Tuning a minibinder against DNA primase

A surface that mixes greasy side chains with charges and exposed backbone poses a chemical problem: a binder must cover the nonpolar parts while replacing the water it strips from the polar ones. The target here, DNA primase from Pseudomonadota (possibly a single domain of it), offers such a site, built mostly from helices and loops. The structures shown are models, and every effect on binding is computed from them rather than measured.

Target sequence: MNKSVNRFKSGFNAALLPSAAQYYRKQGLILKGGGEWKSAICPFHPDTKPSLRLRLDSGSFKCMACGAHGGDIVAFHMKRYNLDFVSAVKELGAWRHG

Starting binder, 92 residues: DEEEFFKRLKEELEKLKEKEGIDMEIEDLNNAISVMTEDGLGMYVYNEDDEPVIVIIKYLDGKPILEEEIRKKFKIEEIVEKFKKAVKKARQ

The two are predicted to dock like this:
Amino acid sequence: MNKSVNRFKSGFNAALLPSAAQYYRKQGLILKGGGEWKSAICPFHPDTKPSLRLRLDSGSFKCMACGAHGGDIVAFHMKRYNLDFVSAVKELGAWRHG
Amino acid sequence: DEEEFFKRLKEELEKLKEKEGIDMEIEDLNNAISVMTEDGLGMYVYNEDDEPVIVIIKYLDGKPILEEEIRKKFKIEEIVEKFKKAVKKARQ
Repeated sequence: MNKSVNRFKSGFNAALLPSAAQYYRKQGLILKGGGEWKSAICPFHPDTKPSLRLRLDSGSFKCMACGAHGGDIVAFHMKRYNLDFVSAVKELGAWRHG
Repeated sequence: DEEEFFKRLKEELEKLKEKEGIDMEIEDLNNAISVMTEDGLGMYVYNEDDEPVIVIIKYLDGKPILEEEIRKKFKIEEIVEKFKKAVKKARQ
């Protein structure tokens, strides 16, 4: 079991992240568009137009109105809820407890 | 000192972006540095127990894969060089 230290270490496990599609729909975003970039109403500012652009492959997002952006759902979660990295990935279910 | 470490790390990654022409976004996010390239290579550098942890994530067909996790004390130059090598590998 000693060689299992890496297997049982507490830490981030990217394989446990939800898909971007799963995550963004759980966030209550109504995704529009059929292309690579979807559109949604931005949760980072008062928004009445779907100014948030996001991709479902990595979860990259950018609001064309307020400039909020990030590279994946972890960045989105950190920004939306003002969390540090560890707290965000724990909430996303991607922290393996040893 | 942690705040200064991440500030300097972000500055060096911005220099790498300009020097190498890498299409990427670099952010300072709540005591972490977040990097994402247009090709779906990501890096997070965050502190755990006063030591930096580096995770490099590759997104393949929308699925995140942990490419590397490093729990050593690194100088900023070593982090930048490791990320640069990962970018070059991903381009091949």

The binder meets the target mainly with the face of a β-sheet. Each mutant alters the binder and is compared with the parent sequence, meaning the best design up to that point.

The first mutant combines E25D and F74P. The binder's E25, on strand 1, only grazes the target's H69, while its loop residue F74 has no lasting contact. The modelled interface after these changes is plausibly more stable. D25 hydrogen-bonds to H69, and P74 stays out of contact. The shorter acid may meet the histidine more neatly, or proline may stiffen the loop, but their effects cannot be separated. Both changes enter the parent sequence.

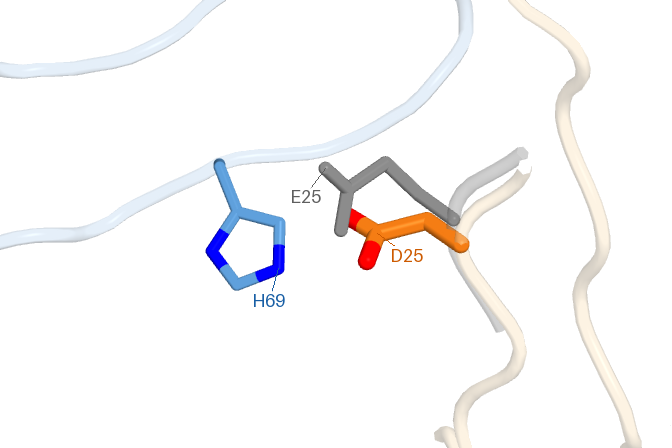
E25D beside the target's H69, with the old side chain in gray, the new one in orange and target residues in blue. Here and below, any dashes link polar atoms that lie close in one sampled model; the text counts only contacts that most of the models share.

Next come N30D and I57K. The binder's loop residue N30 lies against the target's L83 and hydrogen-bonds to the backbone of M78 and L83; its I57, on strand 4, rests on the target's F12. What happens to predicted binding is that it drops sharply, and the model finds no reliable placement for the binder. Aspartate cannot donate hydrogen bonds as asparagine does, and lysine brings charge to a greasy contact. Either could be responsible, and neither is kept.

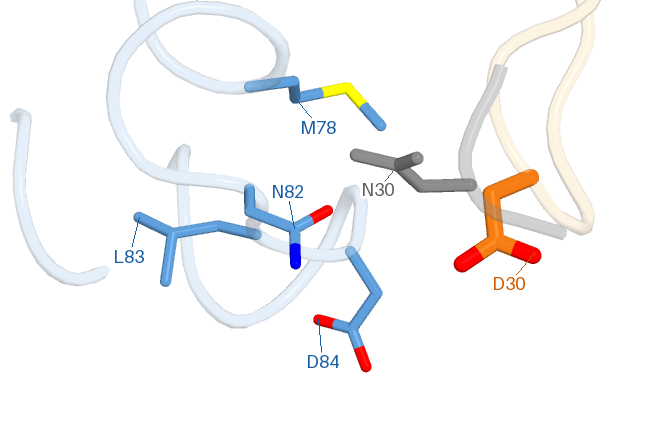
N30D with the target's M78, N82, L83 and D84.

Another mutant pairs E48F with R71K. The binder's E48, on strand 3, leans on the target's W95, and its loop residue R71 sits near a like charge, the target's K9. As a result of these changes, predicted affinity decreases. F48 still meets W95, as the binder's Y46 now does too, and K71 just brushes K9. These contacts do not explain the loss or show which change causes it. The parent sequence stands.

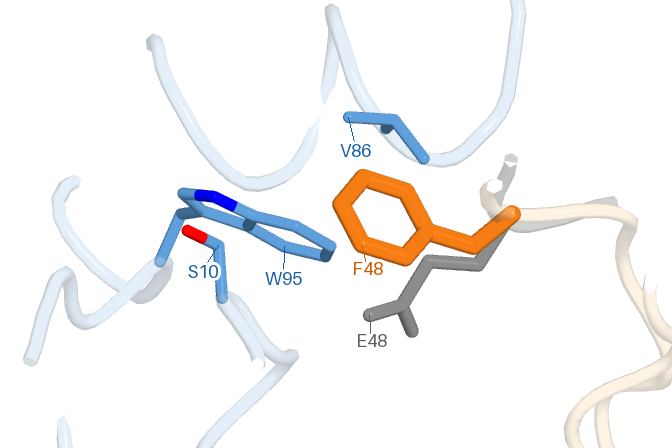
E48F with the target's S10, V86 and W95.

K72M replaces a binder loop lysine that has no persistent contact with the target. Scoring it suggests much poorer binding, so lysine stays. Methionine makes no regular contact either, and the interface offers no explanation for so large an effect.

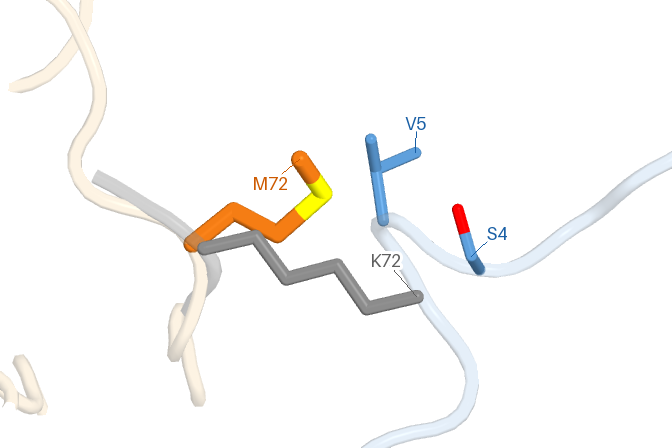
K72M with the target's S4 and V5.

E48S shortens the binder glutamate that lies against the target's W95. The modelled interface is plausibly far less stable, and the change is dropped. Serine hardly reaches W95. The binder's R71 gains a hydrogen bond to the target's S10 backbone, but its N30 gives up the backbone bonds to the target's M78 and L83 and rests against D84. Reach may matter at position 48, though the earlier phenylalanine mutant gives no sign that bulk is enough.

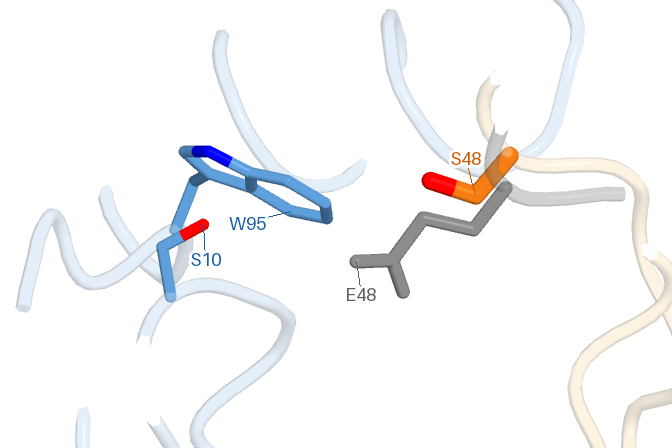
E48S with the target's S10 and W95.

Y59D changes a binder tyrosine on strand 4 that covers the target's S58 and D72 and hydrogen-bonds to D72. Predicted binding goes down steeply, with no trustworthy arrangement of the complex. The likely reason is that aspartate removes both the ring and the hydrogen-bond donor while setting one negative charge beside another. Tyrosine is retained.

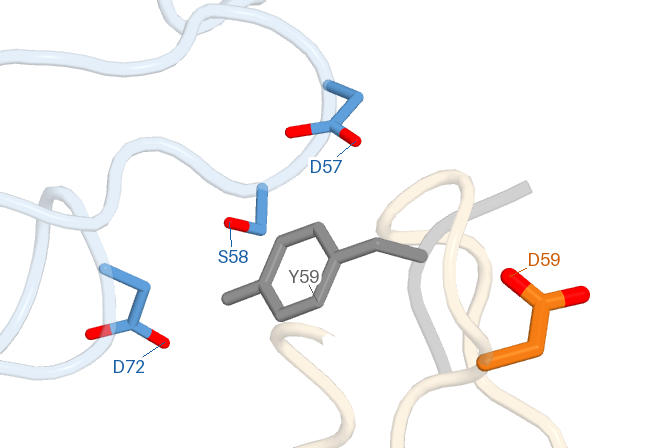
Y59D laid onto the parent sequence's pose, with the target's D57, S58 and D72.

Y59R puts a positive charge in place of that same tyrosine, the partner of the target's S58 and D72. As a result, computed affinity decreases, though less than with aspartate. Arginine lies along S58 and bonds to its backbone, but forms no salt bridge with D72. The binder's N30 also trades its usual backbone partners for the target's N82 and contacts D84. Both substitutions suggest that the tyrosine's fit against D72 matters more than simple charge matching, and it remains in place.

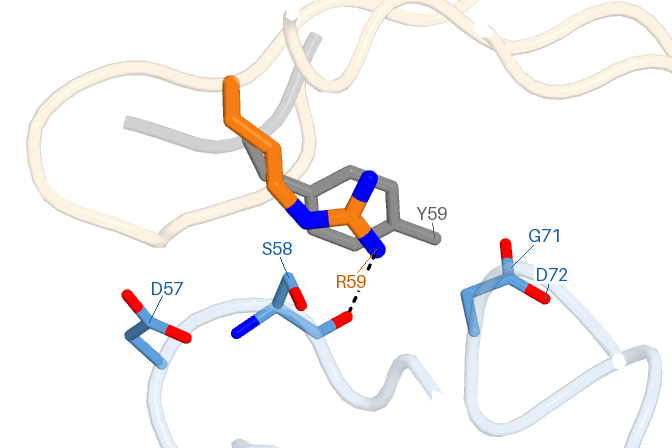
Y59R with the target's D57, S58, G71 and D72.

A32E enlarges a binder alanine on strand 2 that is only in glancing contact with the target's M78. Scoring suggests poorer binding. Glutamate presses against the target's D84 and F85 and bonds to the F85 backbone, bringing its charge close to that of D84. The binder shifts: its Y44 reaches the target's M78 and its Y59 reaches P18 and S19, but its L29 leaves the target's A75, M78 and K79. Repulsion and that lost packing probably outweigh the gains, and alanine is kept.

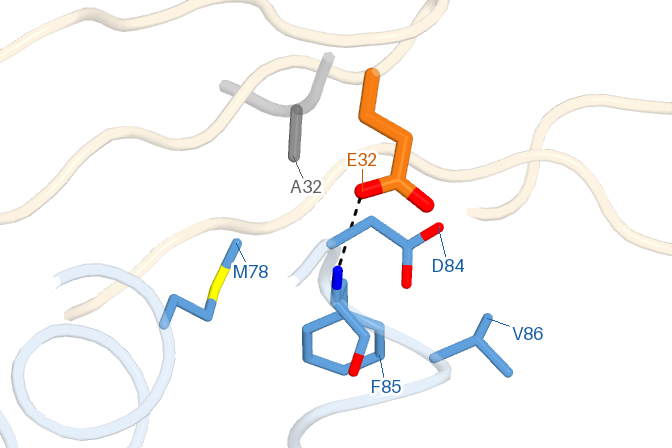
A32E with the target's M78, D84, F85 and V86.

L66F exchanges a binder leucine on strand 5, which skims the target's A14, for an aromatic ring. The modelled interface is plausibly less stable. The ring finds no lasting partner, although the binder's E67 now meets the target's F12 and A14 and bonds to the A14 backbone. The contacts leave the loss unclear, and the change is set aside.

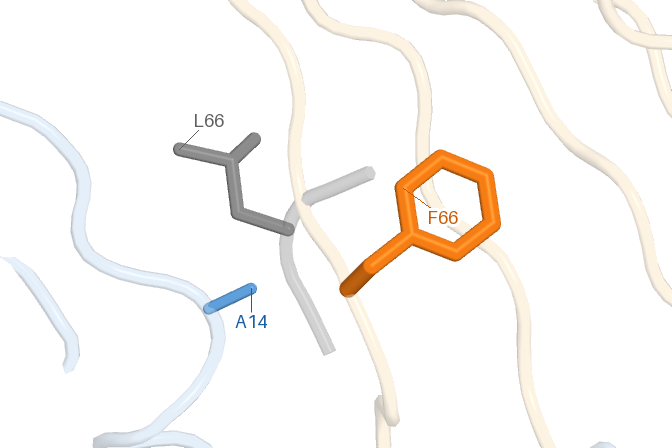
L66F with the target's A14.

Y44F removes only a hydroxyl. The binder's Y44, on strand 3, nestles against the target's D72, V74 and F85, hydrogen-bonding to D72 and to the backbone of A75. Predicted binding goes down by a large margin. Phenylalanine keeps the packing and also touches A75, but cannot make the hydrogen bonds, and the binder's N30 again exchanges its backbone bonds for contact with the target's D84. The hydroxyl probably satisfies polar groups that the ring shields from water, so tyrosine stays.

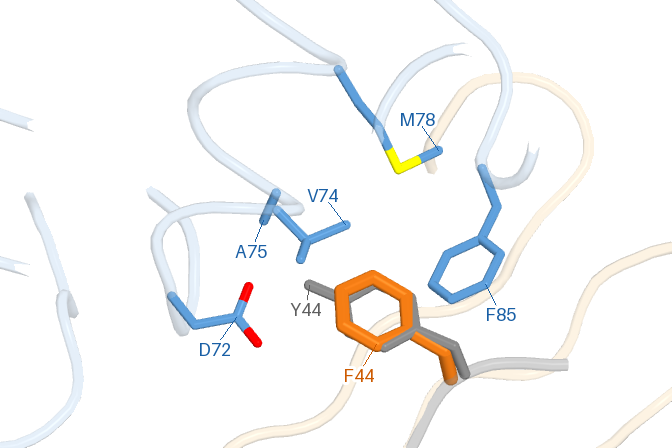
Y44F with the target's D72, V74, A75, M78 and F85.

Y44D and E48L together replace that tyrosine and the binder glutamate resting on the target's W95. As a result, predicted affinity falls greatly. The binder adopts a different pose, with D44 bonded to the target's G71 backbone and close to the negative D72, and L48 against the target's F85. Losing the ring and adding repulsion is a reasonable explanation, but the leucine may contribute. Both changes are discarded.

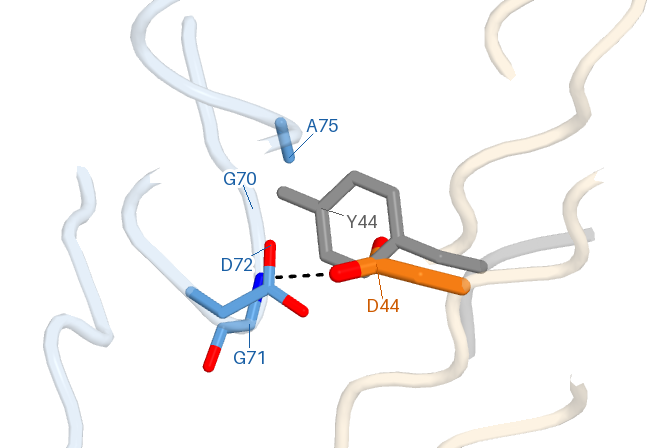
Y44D with the target's G70, G71, D72 and A75, the old binder laid onto the new pose.

Y46H is tried together with Y59R. The binder's Y46, on strand 3, covers the target's F85 and V86, while its Y59 engages S58 and D72. Scoring the pair suggests much poorer binding, and it is not kept. H46 touches only F85, R59 again holds only S58, and the binder's N30 loses its bond to the target's M78 backbone. Since Y59R alone costs less, histidine probably adds to the loss by covering less of the nonpolar patch.

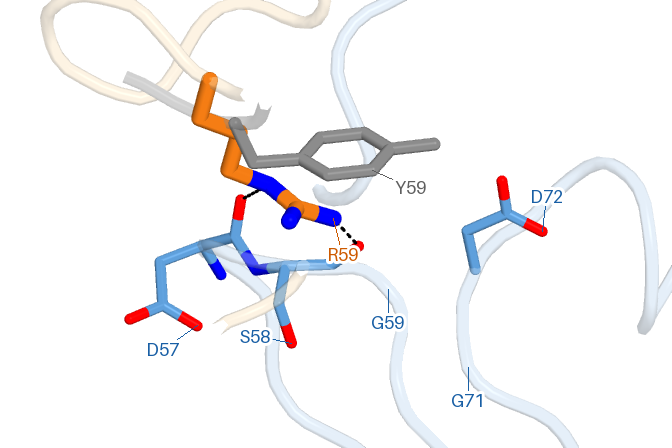
Y59R in the double mutant, with the target's D57, S58, G59, G71 and D72.

Y46T alone puts a small, branched side chain where the binder's tyrosine spans the target's F85 and V86. The modelled interface is plausibly less stable. Like histidine, threonine keeps F85 and loses V86. The binder's Y44 gains contact with the target's M78, but its N30 swaps its backbone bonds for contact with the target's D84, an acid that the binder's E48 now approaches. Position 46 seems to need a broad ring, and tyrosine is retained.

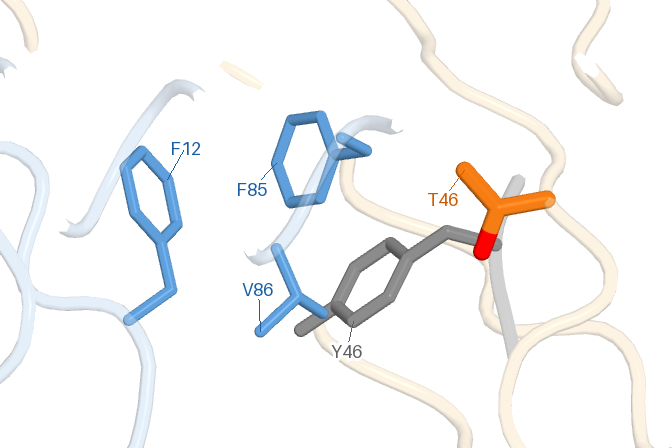
Y46T with the target's F12, F85 and V86.

E27M and L29F both alter strand 1. The binder's E27 touches the target's H69 and forms a salt bridge with K79, and its L29 fits against the target's A75, M78 and K79. Predicted binding goes down heavily. M27 keeps H69 but cannot pair with a charge, F29 loses K79, and the neighbouring N30 lets go of the target's M78 and L83. The missing salt bridge, an awkward larger side chain, or both may be at fault. Neither change is adopted.

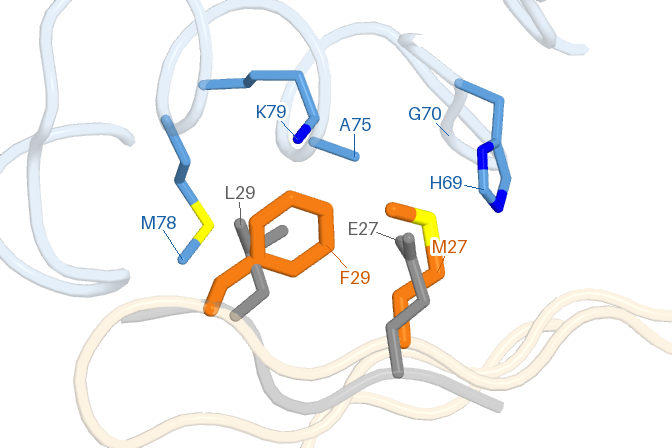
E27M and L29F with the target's H69, G70, A75, M78 and K79.

K82R swaps one positive residue for another on the binder's helix 2, where the lysine has no regular contact with the target. As a result, predicted affinity increases. Arginine makes no direct contact either, but the binder's L66 now settles against the target's F12. Any effect is presumably indirect, and the contacts do not reveal how it arises. K82R joins the parent sequence.

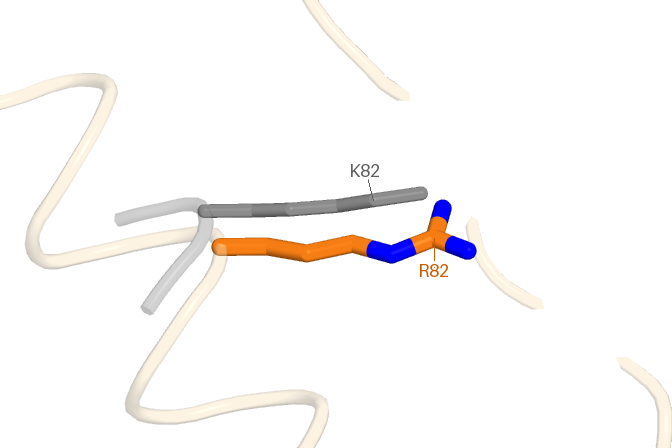
K82R, with no target residue near enough to be drawn.

E38W places a large ring in a binder loop. The glutamate forms a salt bridge with the target's R55 in the starting design, but has no lasting contact in the current parent sequence. Scoring suggests far poorer binding. Tryptophan meets the target's W37 and S60, the binder's G62 makes backbone bonds to the target's A20 and D57, and its N30 touches the target's D84. However, the binder's D25 loses its bond to the target's H69, N30 its bond to M78, and P64 its contact with A14. The new contacts seem to come at the expense of more useful ones, so glutamate stays.

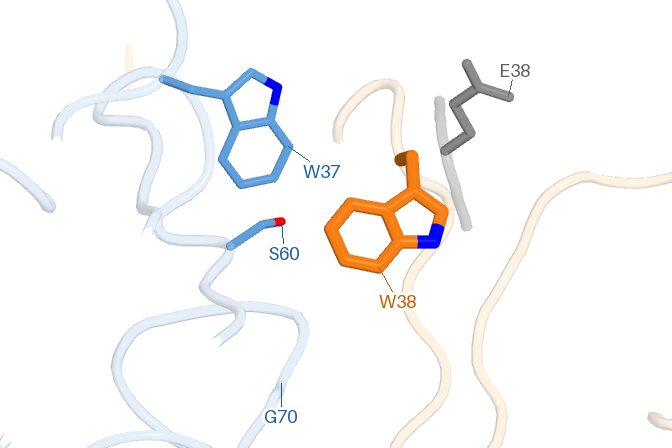
E38W with the target's W37, S60 and G70.

E27D and Y44E shorten the binder acid paired with the target's K79 and replace the tyrosine seated against the target's D72, V74, A75 and F85. The interface is predicted to be far less stable, and no convincing bound pose emerges. An acid near D72 is a likely cause, consistent with the Y44D mutant, though the shorter D27 may also struggle to reach K79. The parent sequence is unchanged.

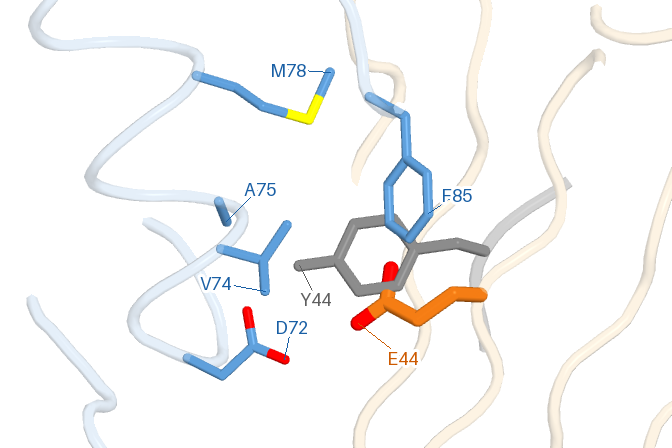
Y44E with the target's D72, V74, A75, M78 and F85.

The best design overall carries E25D, F74P and K82R. Its interface is modelled with confidence, and it is predicted to bind far better than the starting design.

Final sequence: DEEEFFKRLKEELEKLKEKEGIDMDIEDLNNAISVMTEDGLGMYVYNEDDEPVIVIIKYLDGKPILEEEIRKKPKIEEIVERFKKAVKKARQ

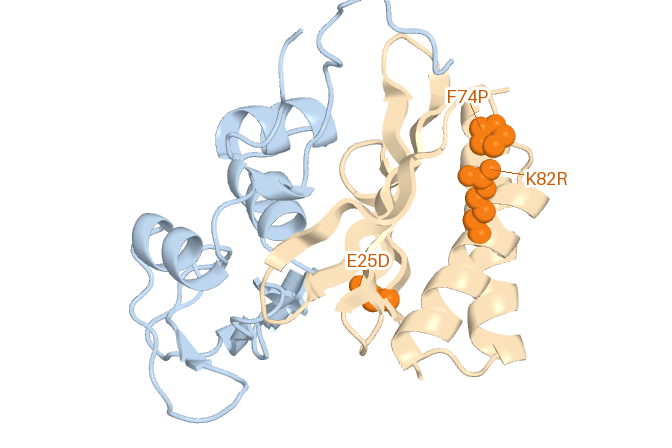
The final complex, with the target in pale blue, the binder in pale orange and the side chains that differ from the start as orange spheres.

Against this target, the predictions favor tyrosines on the binder's sheet. Y44 supplies a ring against the target's V74 and F85 and a hydroxyl for D72 and the A75 backbone. The binder's Y59 also bonds to the target's D72, and its Y46 spans F85 and V86. Around them, the favored design uses nonpolar side chains: L29 against the target's A75, M78 and K79; M36 over the target's G71 and D72; V55, I57 and L66 around the target's F12; and P64 by the target's A14 and L17.

At the edge, it sets acids at binder positions 25 and 27 opposite the target's H69 and K79, the N30 amide against the backbone of the target's M78 and L83, and a long side chain, E48, against the target's W95. The evidence for positions 25, 27, 29, 30 and 57 comes from paired changes, and 36, 55 and 64 are never varied, so those preferences are less certain.

The predictions disfavor acids near the target's D72 or D84, trimming the tyrosines, and added bulk that displaces existing contacts. They also favor lysine at binder position 72 and arginine at 82, for reasons that the interface does not show.